The target is a bacterial acyl carrier protein.

Target sequence: MSTSDTVRSILVSKVYVEVPINEMDDDAGLRDDFGVDSLGFVELRAQLEDTFGIEIEDDDFNADNFSTIANIVGYVDRVKNGDAVGAPSTAQNT

Starting minibinder sequence: PPYYTEKELILFFYEYFKLMKKKLPGYSSKEIRALLNEVEEKNRESGKLEDMRKDILEIIKKN

Co-folded model of the target and the binder:
């Protein structure tokens, strides 16, 4: 299952977005088009961390990274590839 | 007005959402979000994160 498919599943099943999965354009706005509010974004952040085994920094929890599915997928893939490549942990070791 | 910004509130909610998920395993994420919304509404007049933290810790203690 792709990162995008997983993000869409979280939006429907955990955040409770009412838009059908097959109508969720990757470039549509989570707030403006899907109606995600502040607590919905909190849920999304937590679900992404648990599902992908990543830690999302407070500075990364912003509109540039979380505005659309495409942006979320790009962010998650960048972080996963860092972990998958075995890059030195900067926060976890110190 | 509240003594915190929206960003401060969202980060506050994120921390306590995770804590409540750990401390209240019998509660769904939807129920925890409802509790956090109630805490915010109750403390809207004071506008202090400290008052909200106190209420959240009491919920955890009672459960």
């Amino acid at each position: 299952m792709s990162t995008s498919d997983t993000v869409r599943s979280i939006l429907v099943s955990k955040v409770y977005v009412e838009v059908p999965i097959n109508e969720m354009d990757d470039d549509a706005g989570l707030r403006d088009d899907f109606g995600v509010d502040s607590l919905g974004f909190v849920e999304l952040r937590a679900q992404l961390e648990d599902t992908f085994g990543i830690e999302i920094e407070d500075d990364d929890f912003n509109a540039d990274n979380f505005s659309t599915i495409a942006n979320i997928v790009g962010y998650v893939d960048r972080v996963k590839n860092g972990d998958a490549v075995g890059a030195p942990s900067t926060a976890q070791n110190t | 007005p509240p003594y915190y910004t929206e960003k401060e509130l969202i980060l506050f909610f994120y921390e306590y959402f995770k804590l409540m998920k750990k401390k209240l395993p019998g509660y769904s994420s939807k129920e925890i979000r409802a509790l956090l919304n109630e805490v915010e509404e109750k403390n809207r007049e004071s506008g202090k994160l400290e008052d909200m933290r106190k209420d959240i810790l009491e919920i955890i203690k009672k459960n």

All structures here are computer models, and the effects on binding are predicted from them, not measured.

## Design 1: Phe17

Swapping the binder's phenylalanine 17 to tyrosine is predicted to leave it a stronger binder. From the binder's first helix, Phe17 rests against the target's Val42 and Ala46. Tyrosine keeps both contacts, adds packing against the target's Glu43, and hydrogen-bonds to it. The likely benefit is that the ring still covers a nonpolar patch while the new hydroxyl finds a carboxylate at its edge. This becomes the working design.

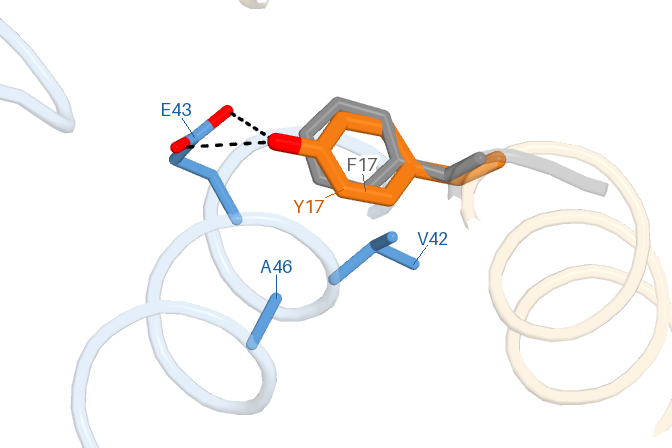
Phenylalanine 17 (gray) to tyrosine (orange), with the target's Val42, Glu43 and Ala46 in blue. Only one of the repeated predictions is pictured each time, with dashes for its possible hydrogen bonds; the text counts only contacts that most of the models share.

## Design 2: Arg33

Arginine 33 to leucine, in the binder's second helix, is computed to be very unfavorable for binding. Arg33 hydrogen-bonds to the target's backbone at Lys14 and Val15 and forms a salt bridge with its Glu43. Leucine still touches Glu43, but a hydrocarbon side chain can make none of those polar links, which probably explains the cost. The binder's Lys18 also loses its salt bridge to the target's Glu49. Arg33 stays.

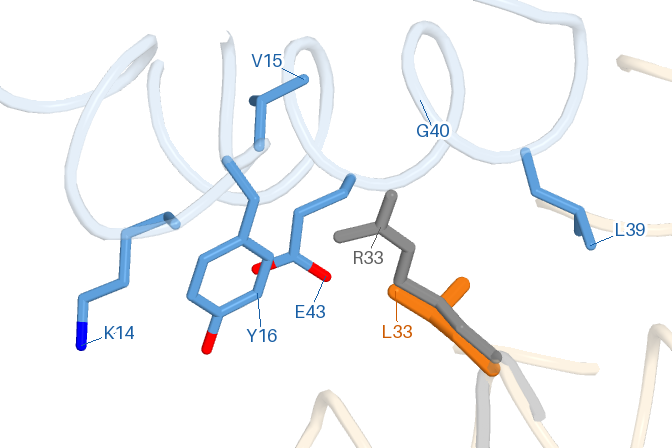
Arginine 33 to leucine, with target residues including Lys14, Val15 and Glu43.

## Design 3: Leu11

When leucine 11 to tyrosine is introduced into the working design, predicted binding declines sharply. Leu11, in the first helix, lies against the target's Asp58, whereas tyrosine only grazes that residue and nearby Phe61. The binder's Lys18 salt bridge also disappears. The larger, stiffer side chain seems unable to settle where leucine does, so leucine is kept.

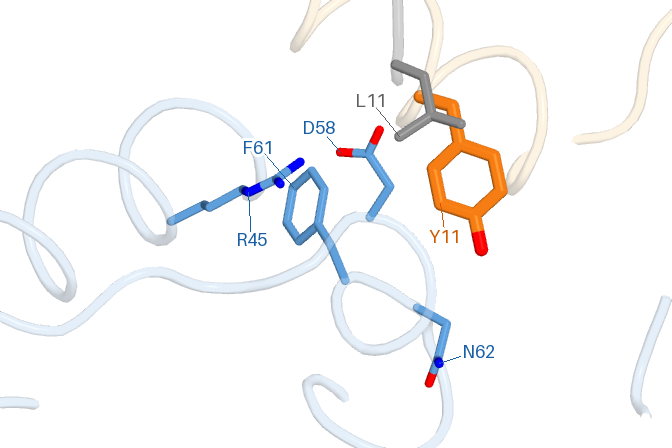
Leucine 11 to tyrosine, with the target's Arg45, Asp58, Phe61 and Asn62.

## Design 4: Ser29 and Arg33

Serine 29 to valine together with arginine 33 to valine is a large predicted loss for binding. Both sit in the binder's second helix, where Ser29 only brushes the target's Glu43 and Gln47. The variant cannot be placed reliably on the target, so its contacts are unknown. Losing arginine's polar links is a plausible cause, but neither valine is tested alone. Both are dropped.

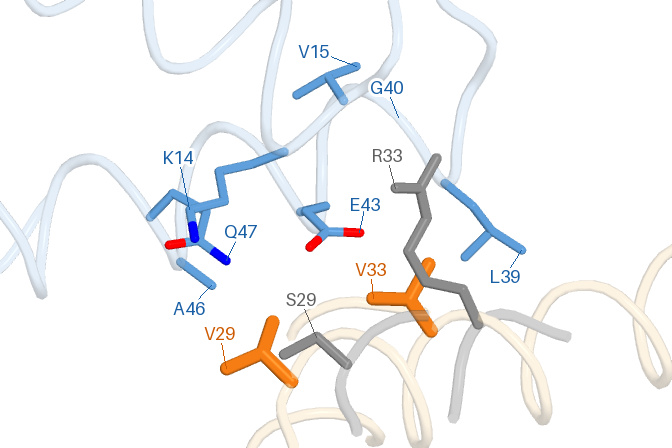
Serine 29 to valine and arginine 33 to valine, with target residues including Lys14, Val15, Glu43 and Gln47.

## Design 5: Lys18

Modeling lysine 18 to tyrosine strongly destabilizes the predicted complex. This first-helix lysine pairs with the target's Glu49; tyrosine hydrogen-bonds to it instead and leans on the target's Ala46. The binder's Arg33 also rearranges, trading packing on the target's Glu43 for Leu39 and gaining a salt bridge to its Asp37. The lost charge or the added bulk may outweigh the new contacts. Lys18 remains.

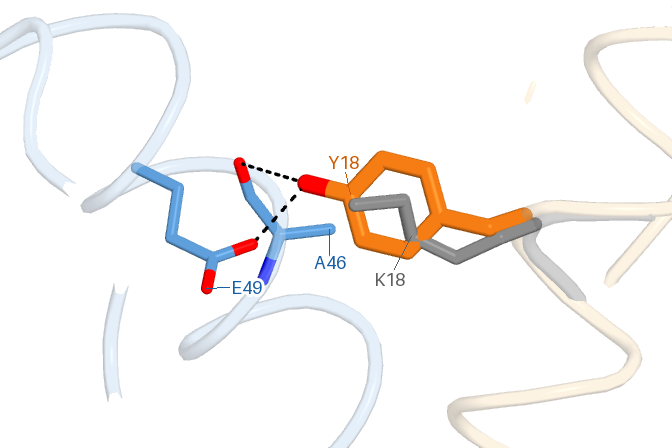
Lysine 18 to tyrosine, with the target's Ala46 and Glu49.

## Design 6: Leu11 and Tyr14

The modeled complex suggests that leucine 11 to aspartate plus tyrosine 14 to threonine greatly loosens binding. In the first helix, Asp11 has no lasting contact, perhaps repelled by the target's Asp58. Tyr14 covers the target's Val42 and Arg45 and hydrogen-bonds to its Glu49, while the short threonine hardly reaches the surface. The binder's Tyr17 also lets go of the target's Ala46, and the Lys18 salt bridge breaks. The two effects cannot be separated, and neither swap is kept.

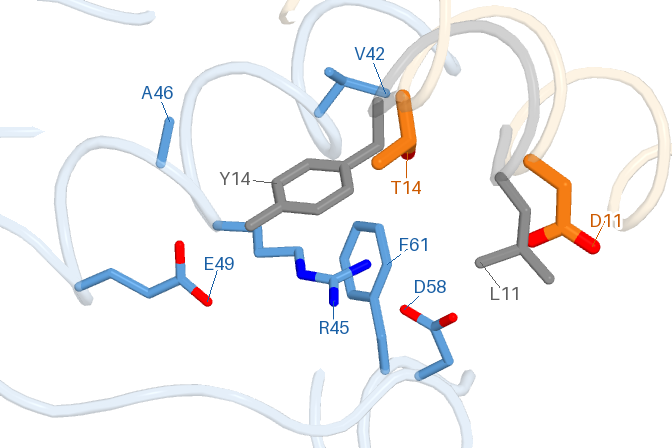
Leucine 11 to aspartate and tyrosine 14 to threonine, with target residues including Val42, Arg45, Glu49 and Asp58.

## Design 7: Tyr14

Tyrosine 14 to phenylalanine is expected to leave the binder about as good as before. Removing the hydroxyl removes the hydrogen bond to the target's Glu49, but the ring still lies on the target's Val42 and Arg45 and now meets Ala46. Ring packing therefore seems to matter more here than the hydrogen bond. The working design keeps tyrosine.

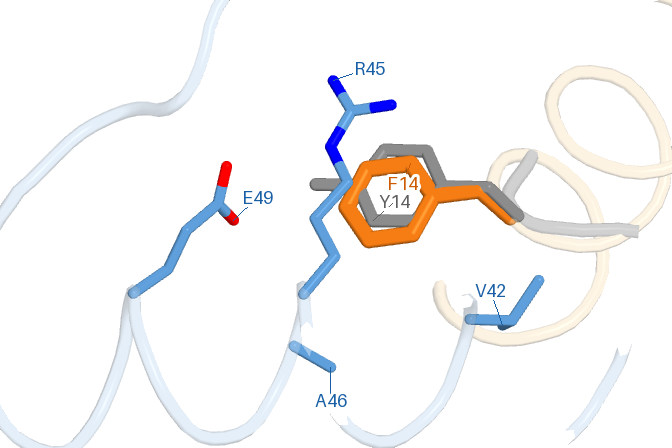
Tyrosine 14 to phenylalanine, with the target's Val42, Arg45, Ala46 and Glu49.

## Design 8: Tyr14 and Arg33

Tyrosine 14 to valine combined with arginine 33 to leucine is predicted to be highly unfavorable for binding. No dependable bound arrangement emerges. The pair removes a ring from the binder's first helix and a hydrogen-bond donor from its second. Since Leu33 alone is already very costly in design 2, this result says little about valine at position 14. Neither swap goes forward.

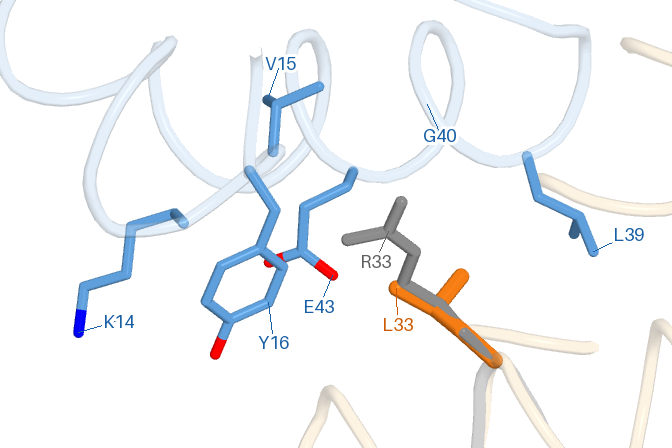
Arginine 33 to leucine, with the variant overlaid on the earlier design's pose and target residues including Lys14, Val15 and Glu43.

## Design 9: Leu36

With leucine 36 to alanine in the working design, computed binding falls steeply. Leu36 reaches from the second helix to the target's Leu39, a simple hydrophobic pairing. The variant's position on the target is too uncertain to read contacts from, but alanine's methyl group is presumably too short to fill the same space. Leucine is retained.

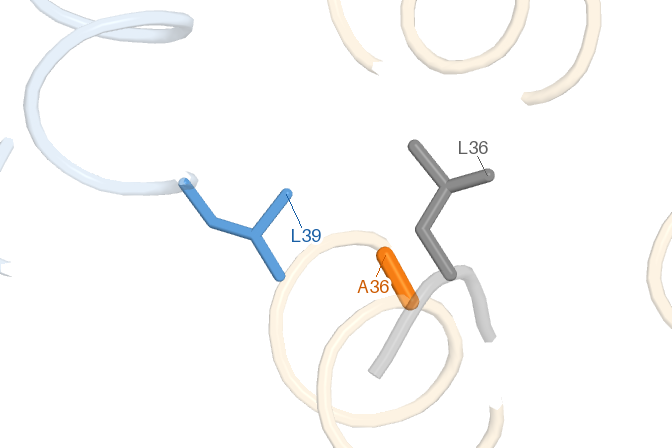
Leucine 36 to alanine, with the target's Leu39.

## Design 10: Glu6

Glutamate 6 to arginine is a major loss for predicted binding. Near the start of the binder's first helix, Glu6 forms a salt bridge with the target's Arg31. The swap puts a positive charge beside that arginine, most likely turning an attraction into a repulsion. Even an acidic target can have a spot that calls for an acidic partner. Glu6 stays.

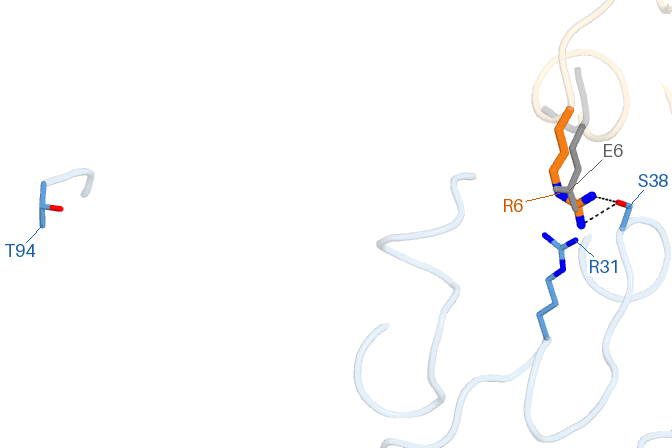
Glutamate 6 to arginine, with the target's Arg31, Ser38 and Thr94.

## Design 11: Lys7

When lysine 7 to aspartate is modeled, the complex is destabilized. Lys7, in the binder's first helix, touches the target's Ala91 and hydrogen-bonds to its backbone. Aspartate keeps no consistent contact with the target, probably because it is shorter and lacks lysine's ability to donate a side-chain hydrogen bond. The swap is set aside.

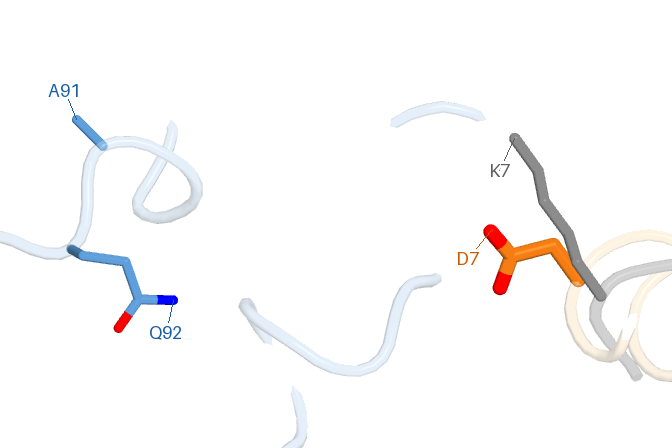
Lysine 7 to aspartate, with the target's Ala91 and Gln92.

## Design 12: Phe13

The model suggests that phenylalanine 13 to tyrosine makes binding much looser than in the working design. Either ring reaches from the first helix to the target's Leu39, so the contacts do not explain the drop. One possibility is that the hydroxyl enters nonpolar surroundings without a partner, unlike the same swap at binder position 17. Tyrosine is not adopted.

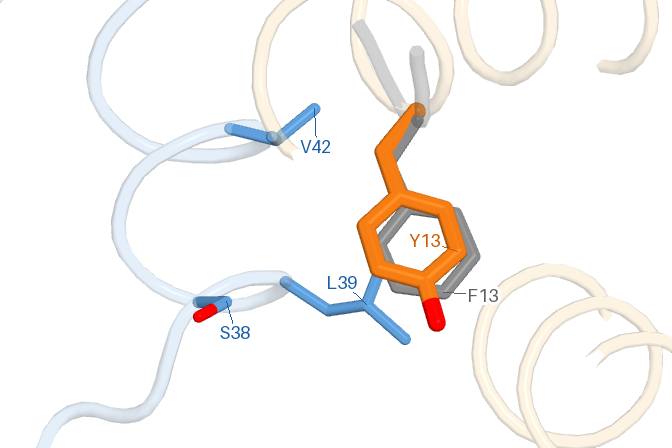
Phenylalanine 13 to tyrosine, with the target's Ser38, Leu39 and Val42.

## Design 13: Arg33

Arginine 33 to glutamate is predicted to give a weaker binder. Glutamate still lies against the target's Glu43, but like charges now meet where there was a salt bridge. The hydrogen bonds to the target's backbone at Lys14 and Val15 are gone too. Both changes plausibly contribute, though they do not explain why glutamate costs less than leucine. Arginine is kept.

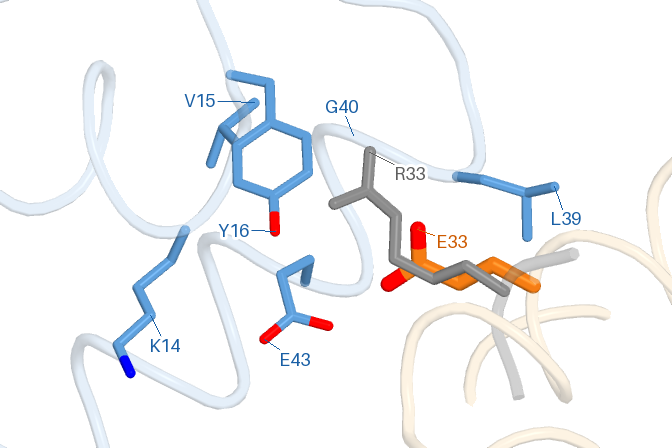
Arginine 33 to glutamate, with target residues including Lys14, Val15 and Glu43.

## Design 14: Arg33

Arginine 33 to lysine is strongly unfavorable for computed binding. Lysine settles against the target's Leu39, making neither the backbone hydrogen bonds nor the bridge to Glu43, and the binder's Lys18 salt bridge is lost as well. Positive charge alone thus appears insufficient. The site seems to favor arginine's long reach and flat guanidinium group, which donates hydrogen bonds in several directions. The working design is unchanged.

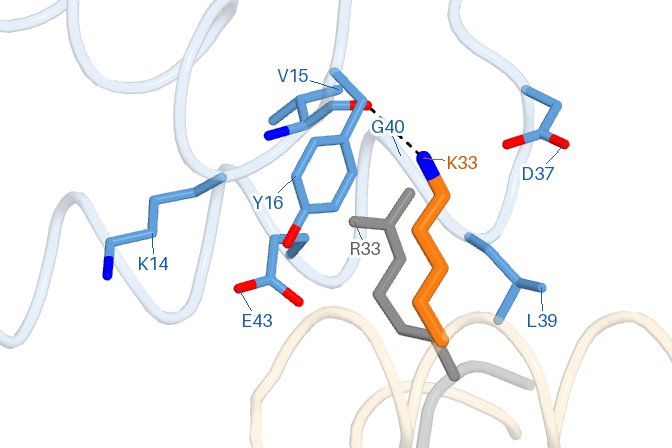
Arginine 33 to lysine, with target residues including Lys14, Val15, Leu39 and Glu43.

## Design 15: Leu11

When leucine 11 to phenylalanine enters the working design, predicted binding declines. The ring keeps contact with the target's Asp58 and adds its Phe61. However, the binder's Arg33 shifts its packing from the target's Glu43 to Leu39 and loses its hydrogen bond to the Lys14 backbone. A local gain may be paid for across the interface, so Leu11 stays.

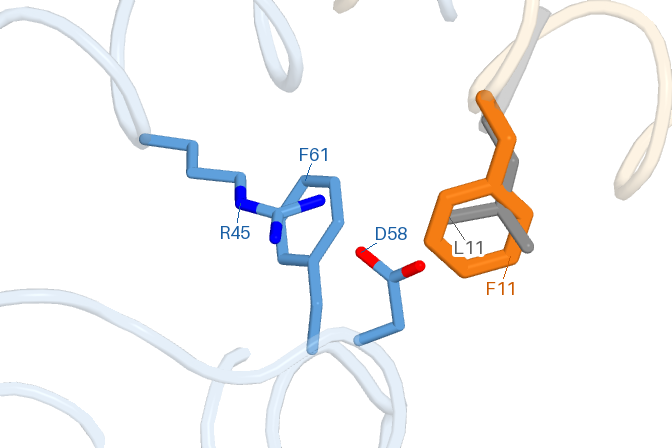
Leucine 11 to phenylalanine, with the target's Arg45, Asp58 and Phe61.

## Design 16: Leu36

Leucine 36 to phenylalanine is expected to be a heavy loss for binding. The ring still meets the target's Leu39, but the binder's Arg33 shifts as in design 15, and its Lys18 loses the salt bridge. The extra bulk may disturb how the helices sit. Read alongside the alanine result, this suggests a narrow size preference, and Leu36 is kept.

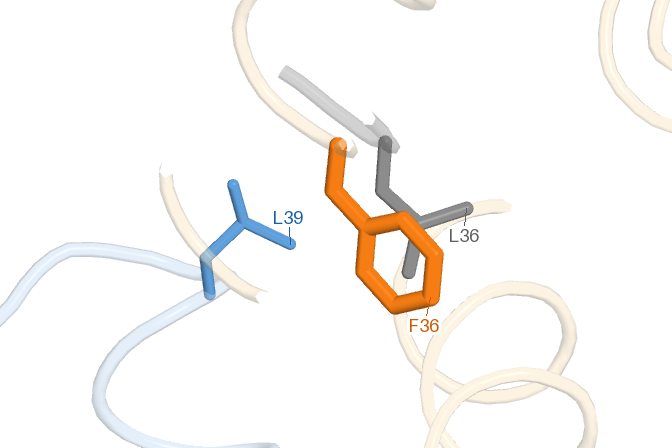
Leucine 36 to phenylalanine, with the target's Leu39.

## Design 17: Ile10 and Phe13

Modeled together, isoleucine 10 to leucine and phenylalanine 13 to leucine greatly stabilize the predicted complex. These first-helix positions keep their target partners: Ser38 and Phe61 for position 10, and Leu39 for position 13. Elsewhere, the binder's Lys7 gains a hydrogen bond to the backbone of the target's Asp58, while its Lys18 loses the salt bridge.

Leucines may simply fit this surface better, although the contacts do not establish that and neither swap can take the credit alone. The result also cautions against blaming earlier losses on the Lys18 bridge by itself. Both leucines join Tyr17 in the working design.

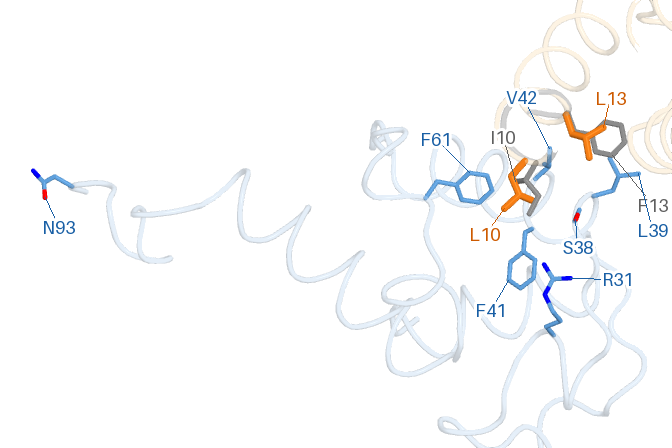
Isoleucine 10 to leucine and phenylalanine 13 to leucine, with target residues including Ser38, Leu39 and Phe61.

## Design 18: Asn37

The modeled complex suggests that asparagine 37 to glutamine leaves binding essentially unchanged. From the binder's second helix, either amide only skims the target's Leu39, so the added length seems to buy little. The binder's Lys18 regains its bridge to the target's Glu49 without a clear benefit. Asparagine stays.

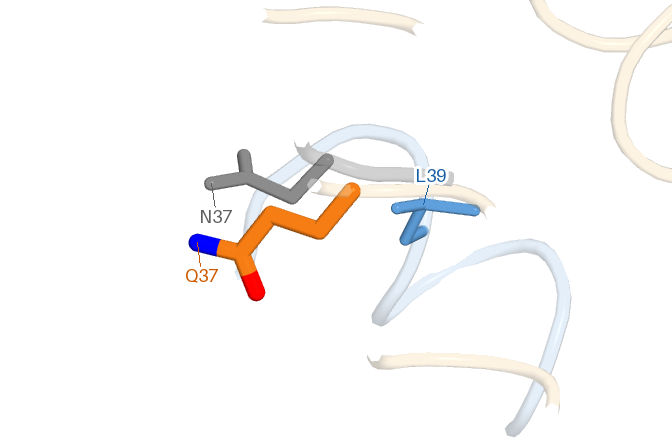
Asparagine 37 to glutamine, with the target's Leu39.

## Design 19: Glu40

Glutamate 40 to glutamine is predicted to yield a stronger binder. Glu40, in the second helix, makes only glancing contact with the target's Leu39, whereas glutamine nestles against it. A neutral amide is generally easier to draw out of water than a carboxylate, which may suit this hydrophobic neighbor. The binder's Lys18 salt bridge also returns. The swap is carried forward.

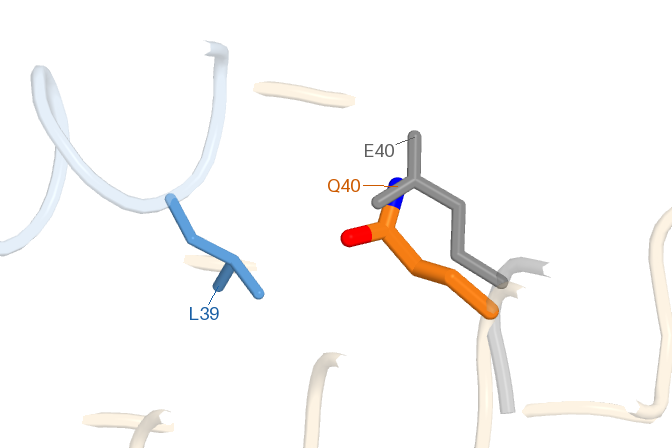
Glutamate 40 to glutamine, with the target's Leu39.

## What the target wants

Design 19 is the best overall, combining Leu10, Leu13, Tyr17 and Gln40. Its interface is modeled with confidence, and its predicted binding is far better than the starting design's.

Final sequence: PPYYTEKELLLFLYEYYKLMKKKLPGYSSKEIRALLNEVQEKNRESGKLEDMRKDILEIIKKN

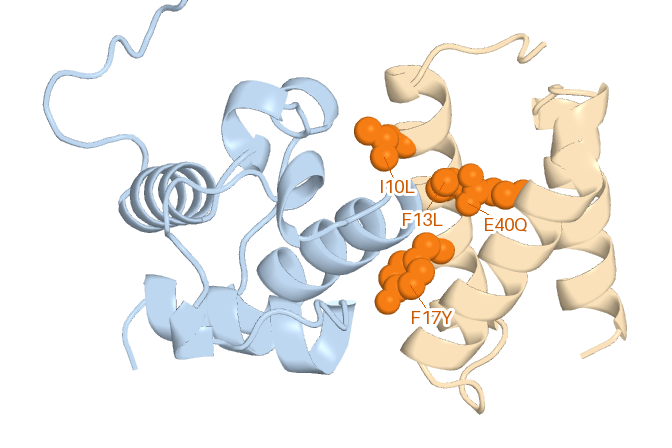
The whole final complex, with the target in pale blue, the binder in pale orange and the side chains that differ from the start as orange spheres.

The predictions favor a binder that covers the target's Leu39, Val42, Ala46 and Phe61 with closely fitting, largely nonpolar side chains. That means leucines at binder positions 10, 13 and 36, and aromatic rings at 14 and 17. Position 14 accepts phenylalanine or tyrosine, while 17 prefers tyrosine, whose hydroxyl reaches the target's Glu43. Alongside these, leucine suits position 11 against the target's Asp58, and neutral glutamine is preferred over glutamate at position 40.

Around that patch, the predictions favor specific polar partners. The binder's Arg33 outperforms every replacement tried; in the final model it touches the target's Val15 and keeps its hydrogen bonds to the Lys14 and Val15 backbone, though the Glu43 salt bridge no longer appears. Binder Glu6 pairs with the target's Arg31 and hydrogen-bonds to its Ser38. Lysine is favored over aspartate at binder position 7, and over tyrosine at 18, opposite the target's Glu49.

On the binder, the predictions argue against replacing Arg33, even with lysine, and against aromatic rings at 11 or 36, alanine at 36, tyrosine at 13, or like charges facing the target's Arg31 or Glu43.